The target is a thioredoxin family protein from an unclassified Anaeromyxobacter, possibly a single domain of it. The binder, a 115-residue nanobody, sits against a helix, the edge of a strand and nearby loops.

Target sequence: LPALGALAAAPAPTASGPALVELVSRSCPICRSMEPVVAEAERGCPGAHVRRRLVEEPEGAALARRHAVRGVPTFLVLDGAGRELRRLVGAQPVDALTDALQLATGRICDARPVKGREPARGG

Starting nanobody: EVQLVESGGGLVQAGESLRLSCAASGSISSDAYWGWYRQPPGKQREGVAAIADIDITIYAESVKGRFAISKANAKNTVYLQMNSLRPEDTAVYYCKVTQGISYYWGQGTQVTVSS

Nanobody numbering is sequential rather than by an antibody scheme. Every structure and binding effect here comes from computation, not experiment. Each candidate is compared with the baseline, the best design so far, which changes only where stated.

## Candidate 1: Y33V

The binder's Y33, in CDR1, packs against target R86 and D99 and hydrogen-bonds to Q102. Replacing it with valine is computed to be unfavorable. V33 touches only D99, probably lacking the reach for the rest. Binder D53 gains a salt bridge to R86, while binder K96 loses its bridge to D95.

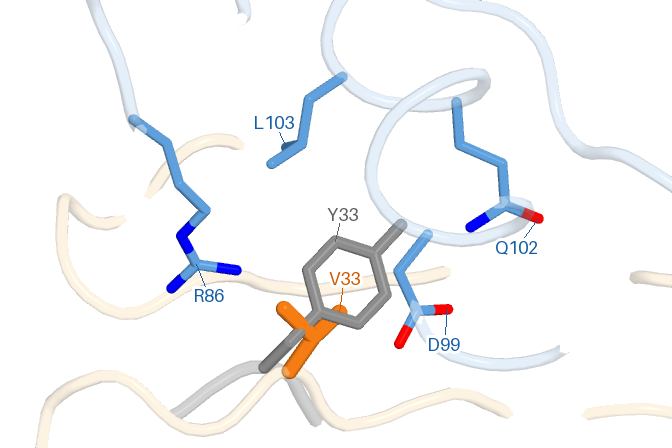
Y33V near R86, D99 and Q102, with the old side chain gray, the new one orange and target residues blue. Each close-up shows one of several predicted models, with close polar atoms joined by dashes; the text goes by what most predictions agree on, which may be fewer bonds.

## Candidate 2: Y33T

Threonine puts a hydroxyl on a short side chain in place of the same tyrosine. The computed effect is unfavorable. T33 hydrogen-bonds to target R86 and packs on D99 but misses Q102, suggesting that a hydroxyl cannot substitute for the ring's span.

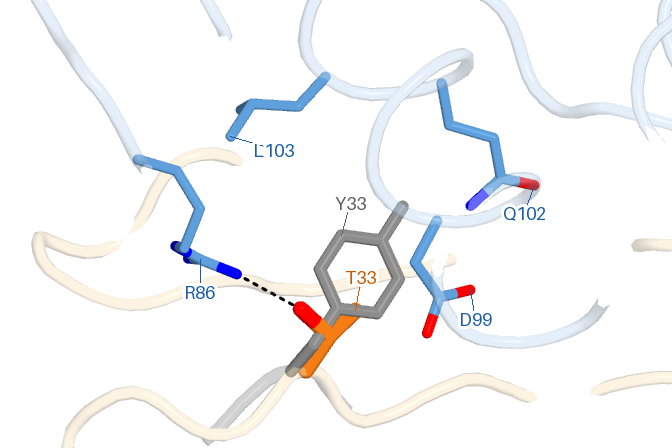
Y33T beside target R86, D99 and Q102.

## Candidate 3: I58M

In CDR2, I58 rests against target Q102, L103, G106, R107 and I108. Methionine here is computed to be unfavorable. It loses R107, and binder A52 comes off L103. A stiffer, branched side chain may fit this patch better.

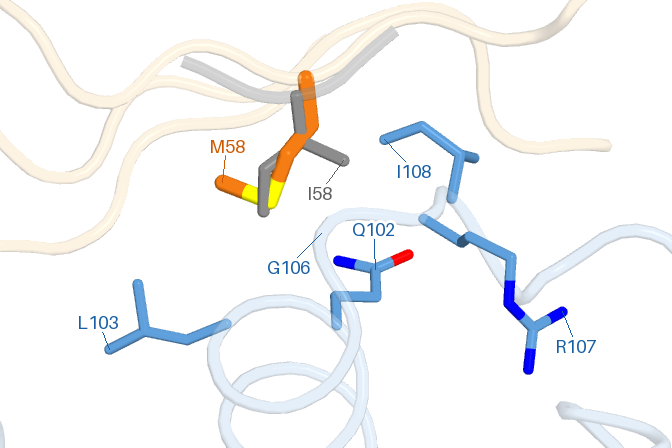
I58M with target Q102, L103 and G106 to I108.

## Candidate 4: D31I + Y103F

D31 in CDR1 makes a backbone hydrogen bond to target R86, and Y103 in CDR3 packs on D95 and R117. The pair is computed to be unfavorable. The pose shifts, I31 has no steady contact, F103 keeps only D95, and binder A52 leaves target L103. New links from binder A32 and D53 to R86, and from I54 to L85, apparently do not compensate.

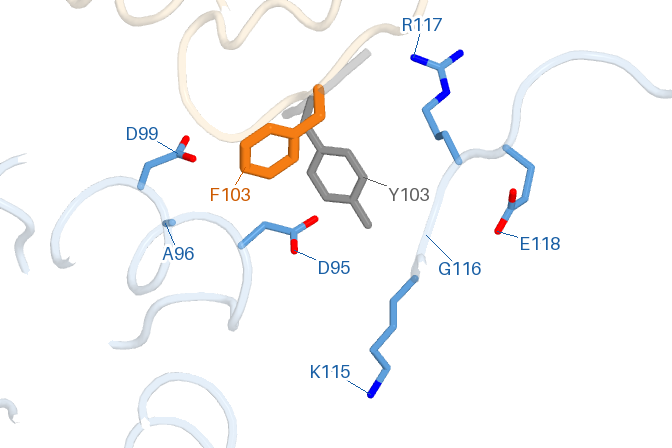
Y103F near target D95, D99 and R117.

## Candidate 5: I56Y + Y103W

CDR2's I56 packs on target L103, while binder Y103 lies against D95 and R117. Enlarging both is computed to be strongly unfavorable. Y56 trades L103 for L85, and W103 adds P93 to its contacts. Lost packing on L103 may matter, but neither substitution is tested alone.

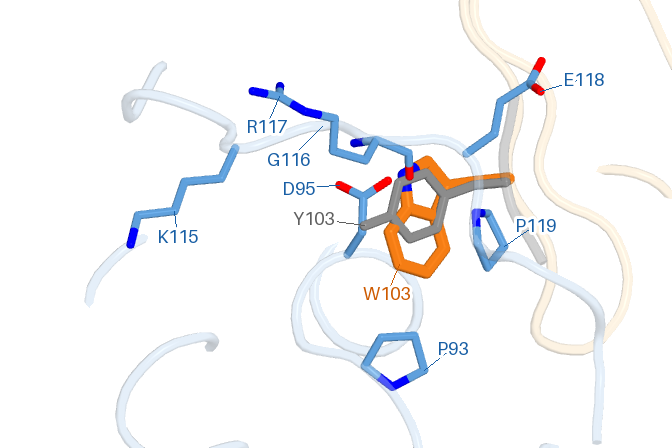
Y103W with target P93, D95 and R117.

## Candidate 6: D31W

Tryptophan replaces the aspartate whose backbone bonds to target R86. This is computed to be neutral. The bond survives, consistent with a contact that needs no particular side chain.

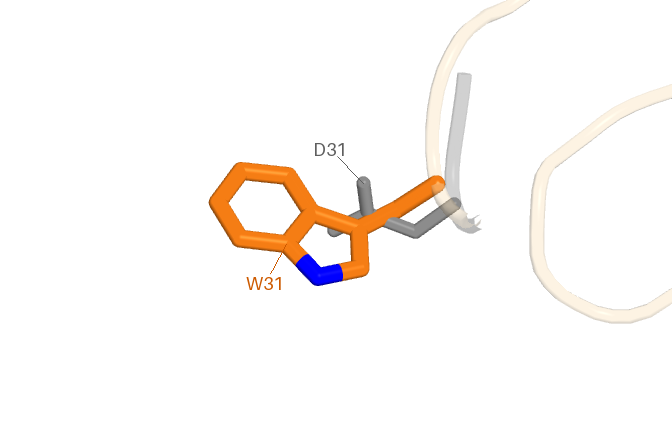
D31W, with no target residue close enough to draw.

## Candidate 7: Y33N + A50S

Y33 spans target R86, D99 and Q102, and A50 in CDR2 only grazes Q102 and I108. Together, these substitutions are computed to be strongly unfavorable. No reliable pose emerges. Losing the tyrosine is a plausible cause, though A50S may contribute.

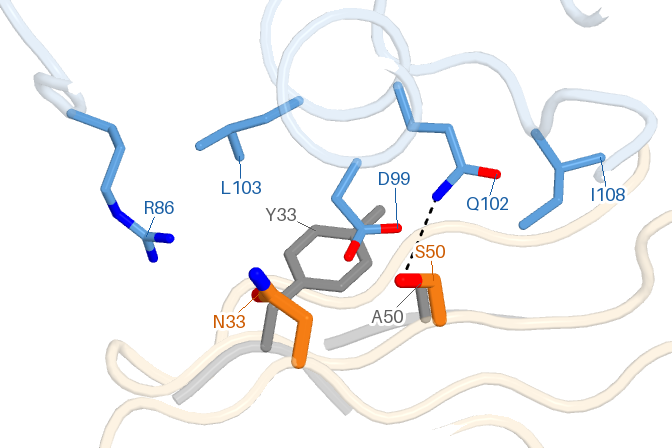
Y33N + A50S near target R86, D99, Q102 and I108.

## Candidate 8: Y59E

CDR2's Y59 just brushes target I108. Computation finds glutamate neutral here. E59 makes the same faint contact, so the position seems peripheral.

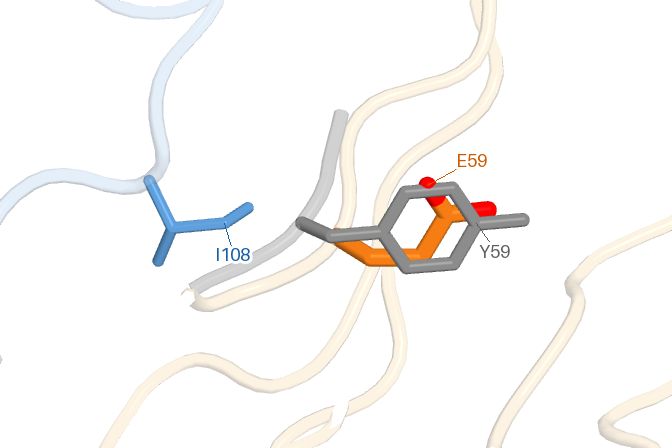
Y59E beside target I108.

## Candidate 9: Y33K

Lysine brings length and positive charge to the spot where Y33 meets target R86, D99 and Q102. The result is computed to be very unfavorable. The binder has no dependable pose. With valine and threonine also falling short, the tyrosine's broad ring and hydroxyl appear to matter more than length alone.

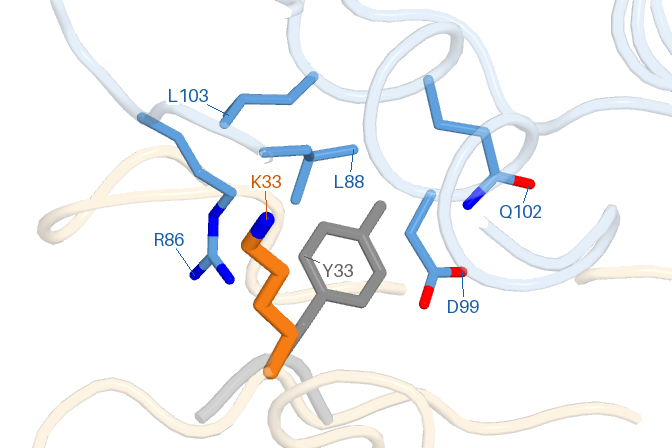
Y33K laid onto the earlier design's pose, near target R86, D99 and Q102.

## Candidate 10: D53S

D53, in CDR2, has no steady target contact in the baseline. Serine is computed to be favorable, and D53S joins the baseline. S53 makes no steady contact either, so the contacts do not explain the gain.

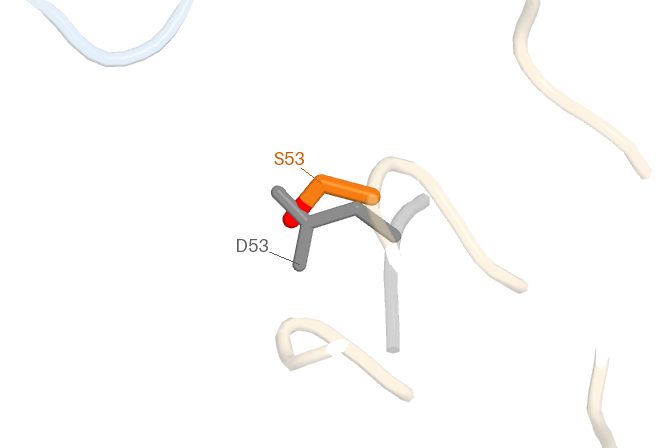
D53S, with no target residue in drawing range.

## Candidate 11: I101A

I101 in CDR3 packs against target P93. Trimming it to alanine is computed to make little difference. A101 only skims A91, Q92 and P93, suggesting that the isoleucine's packing contributes little.

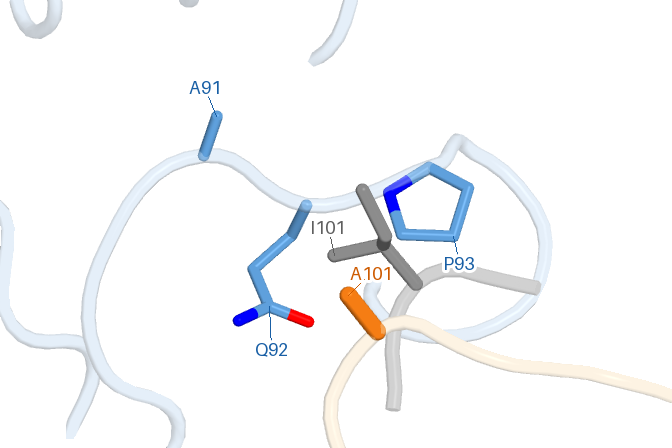
I101A beside target A91, Q92 and P93.

## Candidate 12: I54N

CDR2's I54 lacks any consistent target contact. The change to asparagine is computed to be favorable and is carried forward alongside D53S. N54 only grazes target L85. A polar group may suit this loosely engaged position better than a hydrophobic one.

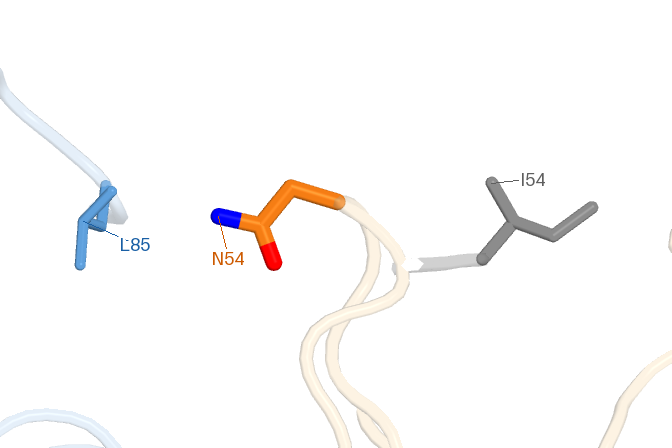
I54N near target L85, with the old binder laid onto the new pose.

## Candidate 13: D31E + G100D

D31 bonds to target R86 through its backbone, and G100 in CDR3 lightly touches Q92. This combination is computed to be unfavorable. Both contacts persist, but framework A60 loses the packing on target I108 that it has in the baseline. Which substitution is responsible is unclear.

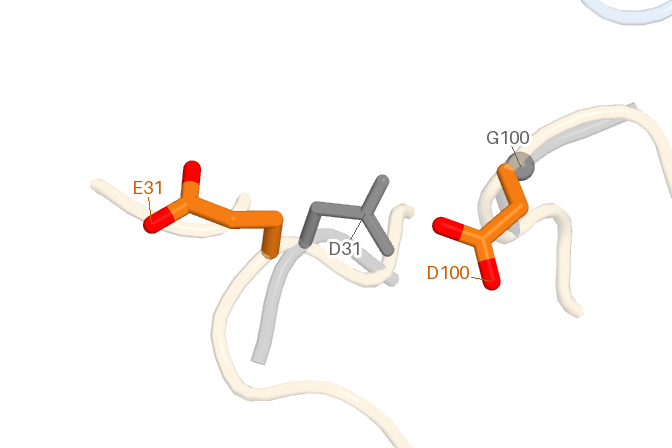
D31E + G100D, with no target residue near enough to show.

## Candidate 14: K96Y

CDR3's K96 packs against target D95 and forms a salt bridge with it. Tyrosine is computed to be strongly unfavorable. The pose shifts and Y96 lies against R112 instead, while binder T98 and Y103 lose their packing on target A96 and P93, respectively. The charge pair probably helps hold CDR3 in place.

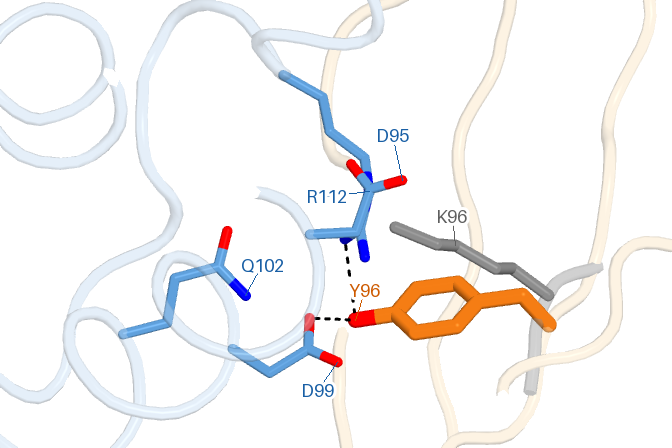
K96Y with target D95, D99, Q102 and R112.

## Candidate 15: G100D + I101A

In the baseline, G100 grazes target Q92 and I101 packs on P93. Changing both is computed to be favorable, so both enter the baseline. D100 has no steady contact, and A101 skims A91, Q92 and P93. Since I101A alone is neutral on an earlier baseline and G100D is unfavorable alongside D31E, the benefit may depend on the combination. The contacts do not account for it.

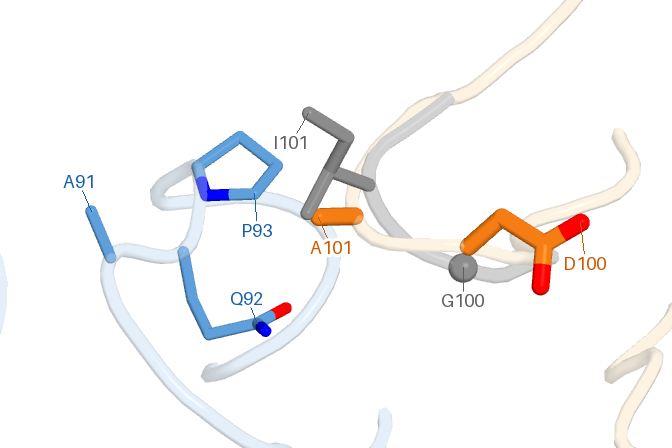
G100D + I101A near target A91, Q92 and P93.

## Candidate 16: A52F + S102G

CDR2's A52 packs on target L103, whereas S102 in CDR3 has no steady contact. The computed effect of the pair is strongly unfavorable. No convincing pose is found. Phenylalanine may crowd L103, or glycine may loosen CDR3.

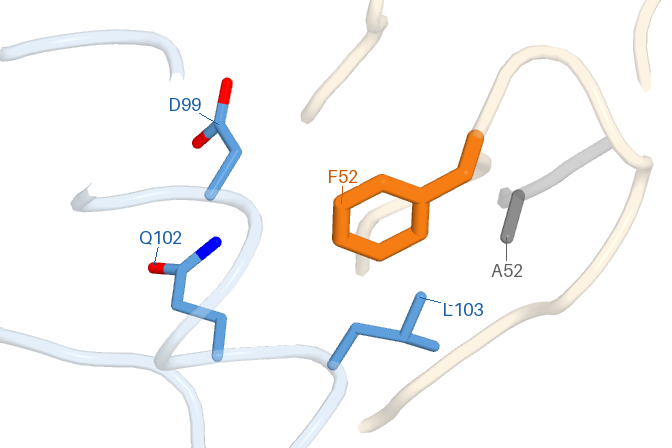
A52F beside target D99, Q102 and L103.

## Candidate 17: A52P + A101T

A52 rests on target L103, and A101 skims A91, Q92 and P93. These substitutions are computed to be very unfavorable. P52 still packs on L103 and T101 brushes Q92 and P93, but binder I56 loses its baseline contact with L85. Proline may distort CDR2, although its effect is not isolated.

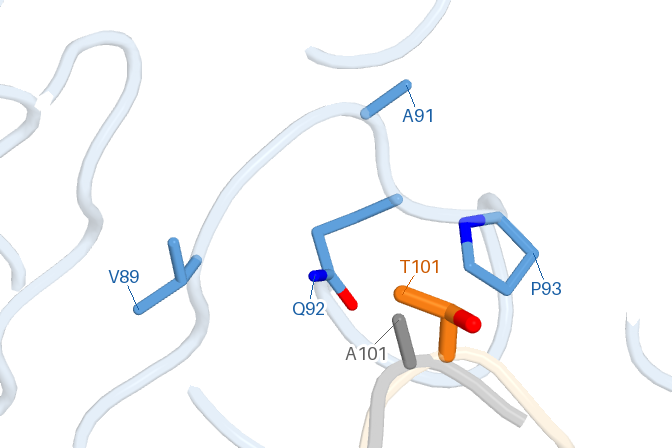
A101T near target A91, Q92 and P93.

## The overall best design

The best design is candidate 15, carrying D53S + I54N + G100D + I101A. It is computed to be far more favorable than the start, with a confidently predicted interface.

Final nanobody: EVQLVESGGGLVQAGESLRLSCAASGSISSDAYWGWYRQPPGKQREGVAAIASNDITIYAESVKGRFAISKANAKNTVYLQMNSLRPEDTAVYYCKVTQDASYYWGQGTQVTVSS

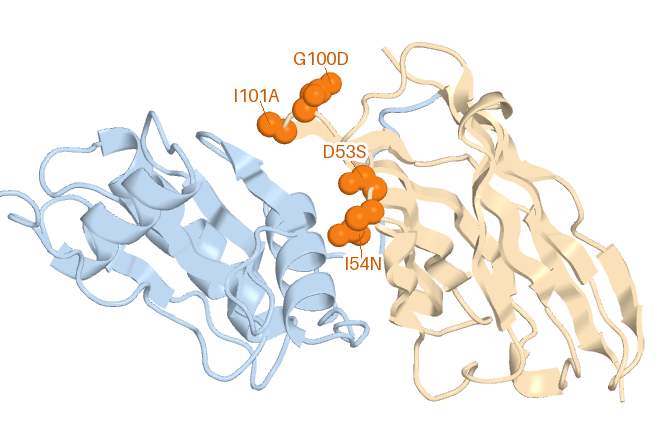
The final complex, with the target pale blue, the binder pale orange and side chains that differ from the start as orange spheres.

## What this target wants

The predictions favor keeping the contacts around the target's helix. Binder position 33 suits tyrosine, spanning R86, D99 and Q102. Position 96 suits a positive side chain paired with D95, supported by T98 hydrogen-bonding to D99 and Y103 packing on P93 and D95. Compact nonpolar residues at binder positions 52, 56, 58 and 60 cover the target surface from L85 and L103 to I108, with isoleucine preferred to methionine at 58. Binder Y104 adds packing on R121.

The predicted gains lie at the margins, with small polar residues at binder positions 53 and 54 and the D100 and A101 pair. Position 31, which binds through its backbone, accepts tryptophan, and position 59 accepts glutamate.

The predictions argue against replacing Y33 or removing the charge at K96. Bulk or proline at binder position 52 and larger aromatics at 56 and 103 also look risky, though these appear only in paired substitutions.